An arginine, long and positively charged, sits on a strand of the proline dipeptidase PepQ from Mycoplasmoidales, in a site that also takes in neighboring loops and a helix bearing a tryptophan. The binder aimed at this site is an antibody Fv. Every structure and every effect on binding here comes from a computer model, not a measurement.

Target: MQLYEIKKSKFYSKVFEINSKAQVSKIIEDLKKQHKKASHICSAFVFRDDQGFLNSGYSDDKEPKGSAGLPLWNLISKHNLSNVLIVSIRYFGGVKLGKGPLMRAYLNSGKIALEAYLNN

Starting binder: VH: QVQLVESGGGLVKPGGSLRLSCVSSGFNFSSYEMSWVRQAPGGGLEWVANIFYNTDLVYYVDSVKGRFTSSRDNTKNSLFLQLNSLRAEDTGIYYCTRVENGSANWGQGTLVTVSS VL: DVVLTQSPLSLPVILGQPASISCRSSQSLVGFNGTKQLNWFQQRPGQSPRRLIYKVSNRDSGVPERFSGSGSGTDFTLEISRVEAEDVGIYYCMQDLRLQPTFGQGTKVEIK

Predicted structure:
Amino acid sequence: MQLYEIKKSKFYSKVFEINSKAQVSKIIEDLKKQHKKASHICSAFVFRDDQGFLNSGYSDDKEPKGSAGLPLWNLISKHNLSNVLIVSIRYFGGVKLGKGPLMRAYLNSGKIALEAYLNN
Amino acid sequence: QVQLVESGGGLVKPGGSLRLSCVSSGFNFSSYEMSWVRQAPGGGLEWVANIFYNTDLVYYVDSVKGRFTSSRDNTKNSLFLQLNSLRAEDTGIYYCTRVENGSANWGQGTLVTVSS
Amino acid sequence: DVVLTQSPLSLPVILGQPASISCRSSQSLVGFNGTKQLNWFQQRPGQSPRRLIYKVSNRDSGVPERFSGSGSGTDFTLEISRVEAEDVGIYYCMQDLRLQPTFGQGTKVEIK
Repeated sequence: MQLYEIKKSKFYSKVFEINSKAQVSKIIEDLKKQHKKASHICSAFVFRDDQGFLNSGYSDDKEPKGSAGLPLWNLISKHNLSNVLIVSIRYFGGVKLGKGPLMRAYLNSGKIALEAYLNN
Repeated sequence: QVQLVESGGGLVKPGGSLRLSCVSSGFNFSSYEMSWVRQAPGGGLEWVANIFYNTDLVYYVDSVKGRFTSSRDNTKNSLFLQLNSLRAEDTGIYYCTRVENGSANWGQGTLVTVSS
Repeated sequence: DVVLTQSPLSLPVILGQPASISCRSSQSLVGFNGTKQLNWFQQRPGQSPRRLIYKVSNRDSGVPERFSGSGSGTDFTLEISRVEAEDVGIYYCMQDLRLQPTFGQGTKVEIK
């Protein structure tokens, strides 16, 4: 996982290849077990199924609405990706971020993971 | 029969706004991704926006990001496109489409003209 | 971005003769699990576009058998085996493999 740190919060991020909703669910469940002390496990995904339908979603996982999942989904859209899940896992460091700085933090965390994925 | 009927086009000055609507019938609207496609004078087609059926996510062509917003109301079988800060290059016929391996079904279109 | 280049842009045709339109993609259109997302549309004069072909070679319902699609990778073709007067119009290829769909520039078909 890639690490982004700001104001004592740590954001661990990774891109996963996926082709079903079941894979998304399993990855998120496994990450919840591995990161029991994480404050938030936020994500965004898109994939095309065998019938040609795009499936997409995002999760803010109790962050303010649109502050985490939406920035991650915007990365998927900007890079014209398909069949990926971006996850960013926050360990809260005791310093609150406003919604704007929080959105930027998730964006930066996702960028680092996406950069690592695209260079592999 | 799948039917898509667009409305809300018109003549507007640069910087103005319009709200386009698309009313659908003949299929389960809530189960389909929907799309907006526009046709410029001279015939070129450009994809504008898609809205997913199972989420509030919408994605846009770069030239309209921040100016256009799309939404849907599954209870009214309706798709919407709010056009703000309109420019001359936004002039064209705007089509609503049902997505199934691309734009499978098209409405008749509604004309948007942006002129001084 | 995925750029689709059609050739020719203008295609005069003779009734009853075959016609062919090429679409070349700047990137492979073979996706995850081997899916191929290249579609063909027809726009008759004064009408909305109509899908003819999806997933390279599948005709939509009600599309005459004289229309066929083929190709792989980056090179795709729409063929009309015997041109009829009603086939006049503009033909577009389109990809929706990536999140953002793109269209070819169009090929204008007219009877000579």

H: and L: mark heavy and light chain residues, numbered sequentially along each chain; unprefixed residues belong to the target. Each candidate is built on and compared with the baseline, the best design so far.

Q: What does L:G31S + L:D96I do? L:G31, in CDR-L1, has no steady target contact, while L:D96, in CDR-L3, makes a backbone hydrogen bond to R48.

A: The modelled interface improves greatly, and both replacements enter the baseline. L:S31 still has no steady contact, but L:I96 lies against R48, perhaps covering the arginine's hydrocarbon stem. Elsewhere, H:N54 gains a hydrogen bond to N55, H:N101 pairs backbones with G52, and L:F32 reaches I18. Neither replacement can be credited alone.

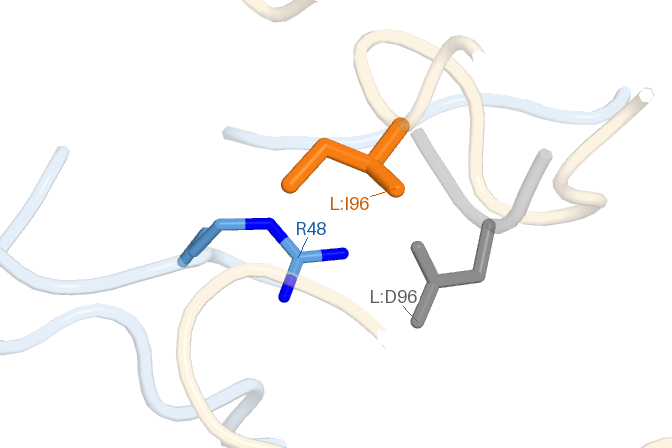
L:D96I beside R48, with the old side chain gray, the new one orange and target residues blue. Only one of the repeated predictions is pictured each time, with dashes for its possible hydrogen bonds; some don't hold up in repeat predictions, and the text doesn't count them.

Q: How does H:L57Y + H:Y59W fare in CDR-H2? H:L57 rests on Y58 and W73, and H:Y59 touches S77 and hydrogen-bonds to its backbone.

A: The pair is computed to be strongly unfavorable and is dropped. The model cannot place this binder with confidence, so new contacts are unknown. The larger rings may crowd the helix, and tryptophan lacks the tyrosine's hydroxyl.

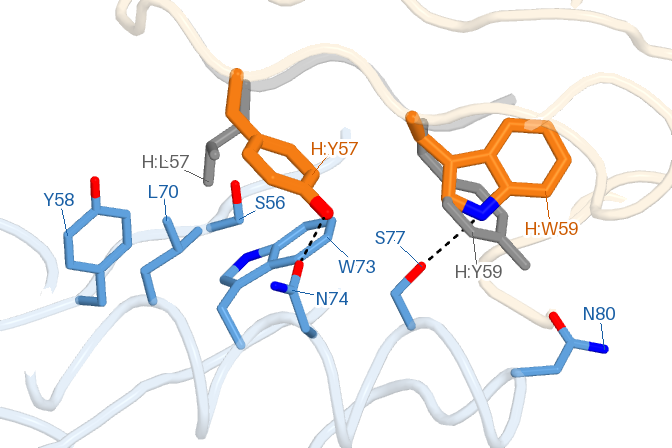
H:L57Y + H:Y59W near Y58, W73 and S77.

Q: What about L:Q37Y + L:R98K? L:Q37 only grazes R48, and L:R98 leans on N80.

A: This candidate is predicted to strengthen binding and becomes the baseline. L:Y37 settles against R48, while L:K98 keeps the N80 contact. Aromatic rings suit arginine's flat, charged tip, making the tyrosine a plausible contributor, though it is not tested alone.

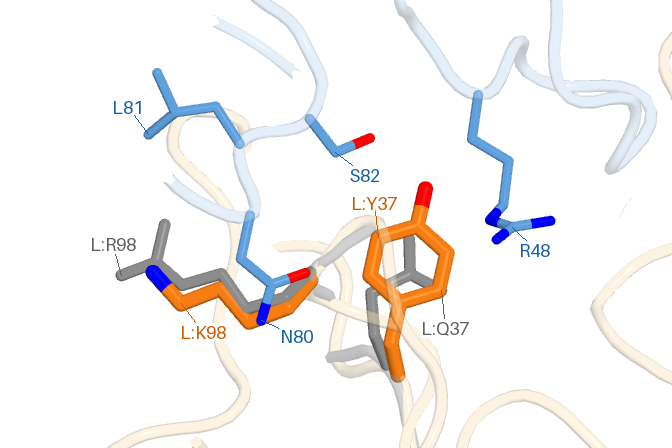
L:Q37Y + L:R98K with R48, N80, L81 and S82.

Q: What happens with H:V99D? This CDR-H3 valine makes marginal contact with R48 and F53.

A: The replacement is computed to be favorable and is kept. H:D99 forms a salt bridge with R48, and that charge pairing likely outweighs the accompanying loss of a hydrogen bond from H:E33 to the L54 backbone.

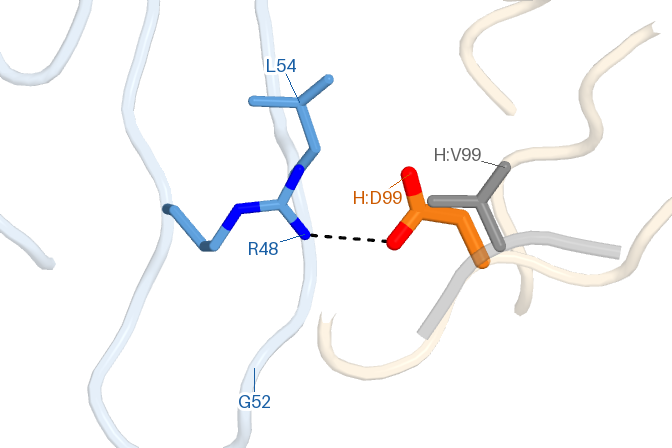
H:V99D with R48, G52 and L54.

Q: Where does H:E100N + L:N33D lead? H:E100 lies against F53, and L:N33 brushes N19 and D50.

A: Predicted binding is about the same, so the baseline stays. H:N100 hydrogen-bonds to the Q51 backbone and L:D33 to N19. These gains may be offset by lost packing, both at F53 and between H:F52 and N55.

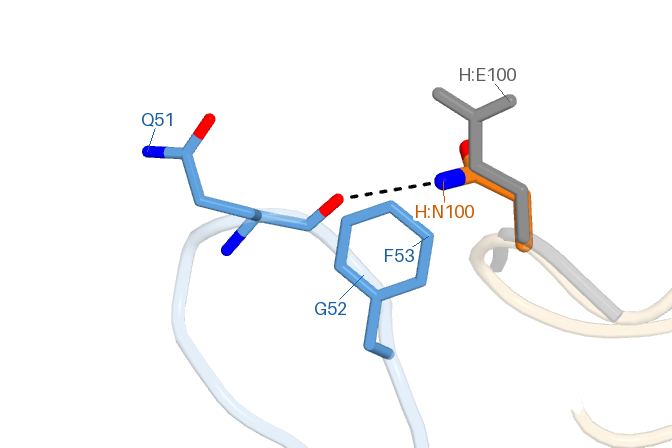
H:E100N with Q51, G52 and F53.

Q: And L:N33D + L:I96L? L:N33 sits at the fringe of N19 and D50, and L:I96 rests on R48.

A: The modelled interface holds level, and neither is adopted. L:D33 again bonds to N19, and leucine covers R48 as isoleucine does, suggesting that either greasy shape fits there.

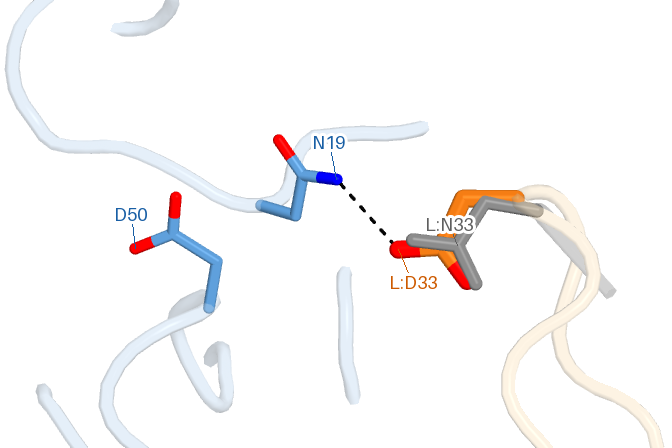
L:N33D beside N19 and D50.

Q: What comes of H:N50M + H:T55L? H:N50 just reaches L54, and H:T55 skims S56 and G57.

A: No clear change in binding is predicted, and the baseline stands. Both new side chains press more closely on those same residues, while H:F52 trades N55 for W73. Extra hydrophobic contact along this strand seems to buy little.

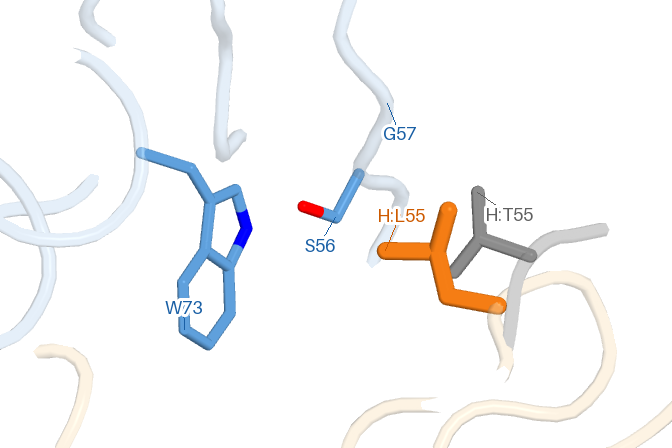
H:T55L with S56, G57 and W73.

Q: How does L:N33F + L:I96N compare? The asparagine lightly touches N19 and D50, and the isoleucine lies along R48.

A: It is predicted to weaken binding sharply and is discarded. L:F33 spreads over E17, I18 and N19, while neighboring L:F32 loses I18 and N19. L:N96 still touches R48 and adds a backbone hydrogen bond to it. Despite further new bonds to Q51 and S82, competition between the rings, a polar side chain at L:96, or both may be costly.

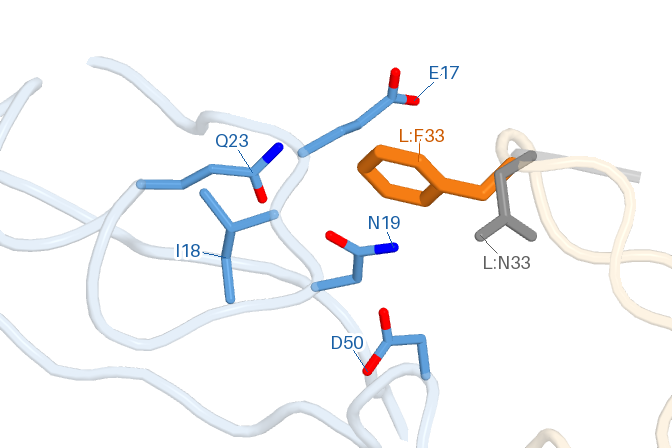
L:N33F with E17, I18, N19 and D50.

Q: What does H:N50F do on its own? The asparagine has only slight contact with L54.

A: The computed effect is roughly neutral, so it is left out. The ring sits against L54, but as in the methionine candidate, closer contact brings no evident reward.

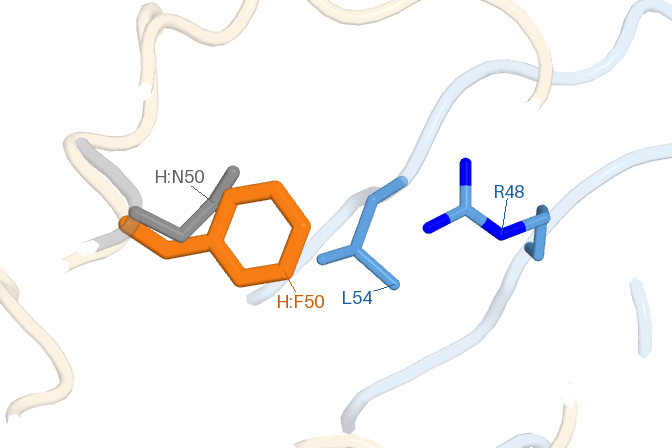
H:N50F with R48 and L54.

Q: What follows from H:G102A + L:N33D? H:G102 grazes R48, and L:N33 grazes N19 and D50.

A: The modelled interface deteriorates, and the pair is set aside. H:A102 has no steady target contact, L:D33 bonds to N19, L:S31 bonds to N83, and H:F52 shifts from N55 to W73. Because L:N33D also appears in neutral candidates, suspicion falls on the alanine: CDR-H3 may need glycine's flexibility.

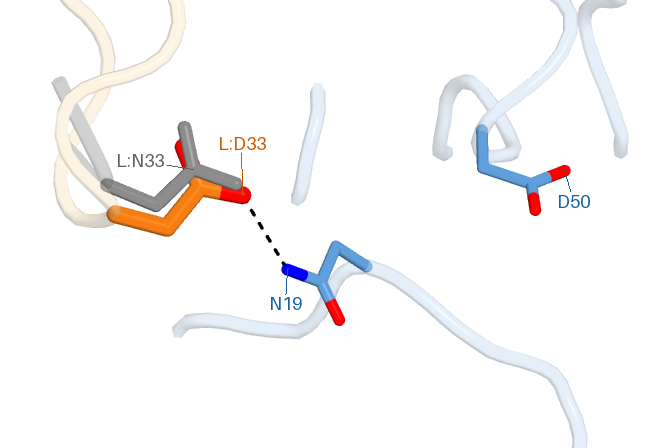
L:N33D next to N19 and D50.

Q: What is the effect of H:Y32F + L:K98I? H:Y32 lies against F53, and L:K98 against N80.

A: Together they are predicted to impair binding and are not kept. Both contacts persist, and L:L99 gains a backbone-to-backbone bond with N80, so the contacts do not explain the decline. Losing the hydroxyl or the charge may matter.

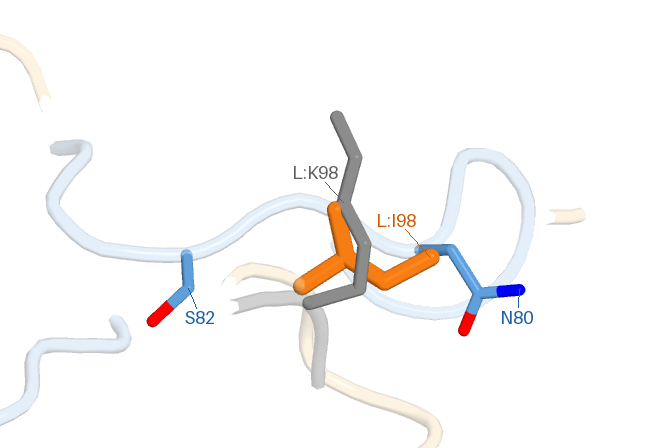
L:K98I with N80 and S82.

Q: What about H:L57I, where the leucine rests on Y58 and W73?

A: Modelled binding hardly moves, and leucine stays. Isoleucine touches the same rings, which appear to accept either aliphatic side chain of this size.

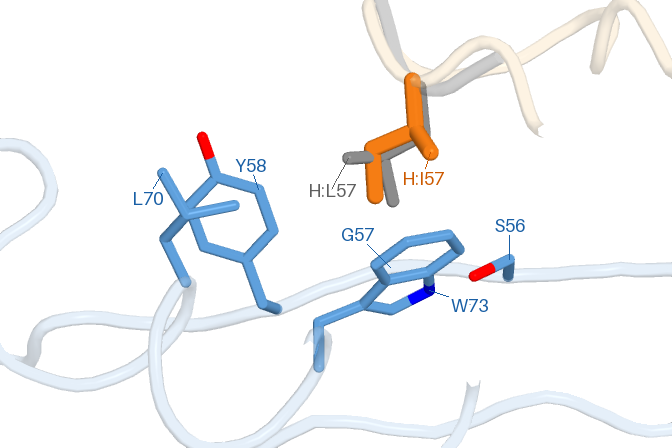
H:L57I with S56, G57, Y58 and W73.

Q: How does H:V58I fare? The valine sits at the very edge of W73.

A: The prediction is essentially unchanged, and valine is retained. Isoleucine is just as peripheral, which probably explains the result, although H:L57 gains contact with S56 and G57.

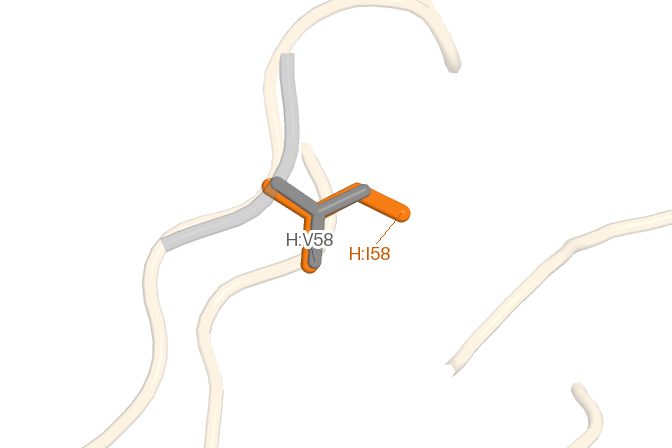
H:V58I, with no target residue close enough to be drawn.

Q: What does H:E33S + L:N33D do? H:E33, in CDR-H1, leans on L54, and L:N33 brushes N19 and D50.

A: This pair is predicted to improve binding, and both replacements are kept. H:S33 hydrogen-bonds to the L54 backbone, and L:D33 to N19. Earlier candidates with L:N33D show no gain, so the serine may be the main contributor, restoring a backbone bond that the glutamate lost when H:D99 arrived.

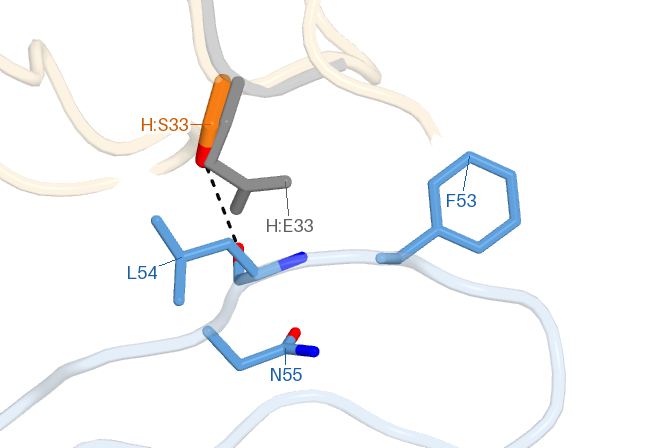
H:E33S with F53, L54 and N55.

That candidate is the best overall, with a confidently modelled interface and far better predicted binding than the start. It carries H:E33S + H:V99D + L:G31S + L:N33D + L:Q37Y + L:D96I + L:R98K.

Final binder: VH: QVQLVESGGGLVKPGGSLRLSCVSSGFNFSSYSMSWVRQAPGGGLEWVANIFYNTDLVYYVDSVKGRFTSSRDNTKNSLFLQLNSLRAEDTGIYYCTRDENGSANWGQGTLVTVSS VL: DVVLTQSPLSLPVILGQPASISCRSSQSLVSFDGTKYLNWFQQRPGQSPRRLIYKVSNRDSGVPERFSGSGSGTDFTLEISRVEAEDVGIYYCMQILKLQPTFGQGTKVEIK

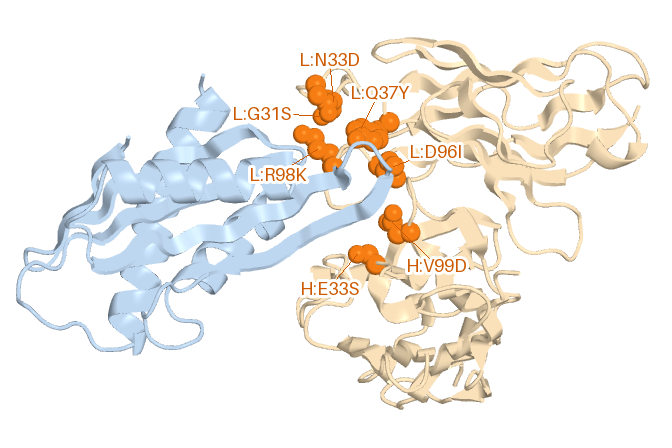
The final complex, with the target pale blue, the binder pale orange and side chains that differ from the start as orange spheres.

The predictions favor a binder that surrounds R48, with an acid at H:99, an aromatic ring at L:37 and an aliphatic side chain at L:96. Only the acid's benefit is shown in isolation. They also favor a small hydrogen-bonding residue at H:33 for the L54 backbone, together with aspartate at L:33 facing N19. The rest of the modelled interface rests on H:Y32 against F53, H:F52 and H:Y53 along the strand around N55, leucine or isoleucine at H:57 and tyrosine at H:59 near W73, L:F32 by I18, and L:K98, L:L99 and L:Q100 around N80.

Added hydrophobic bulk at H:50, H:55 or H:58 brings no predicted gain. The changes to avoid, each seen only within a pair, are larger rings at H:57 and H:59, phenylalanine at L:33 with asparagine at L:96, alanine in place of H:G102, and stripping the polar groups from H:Y32 and L:K98.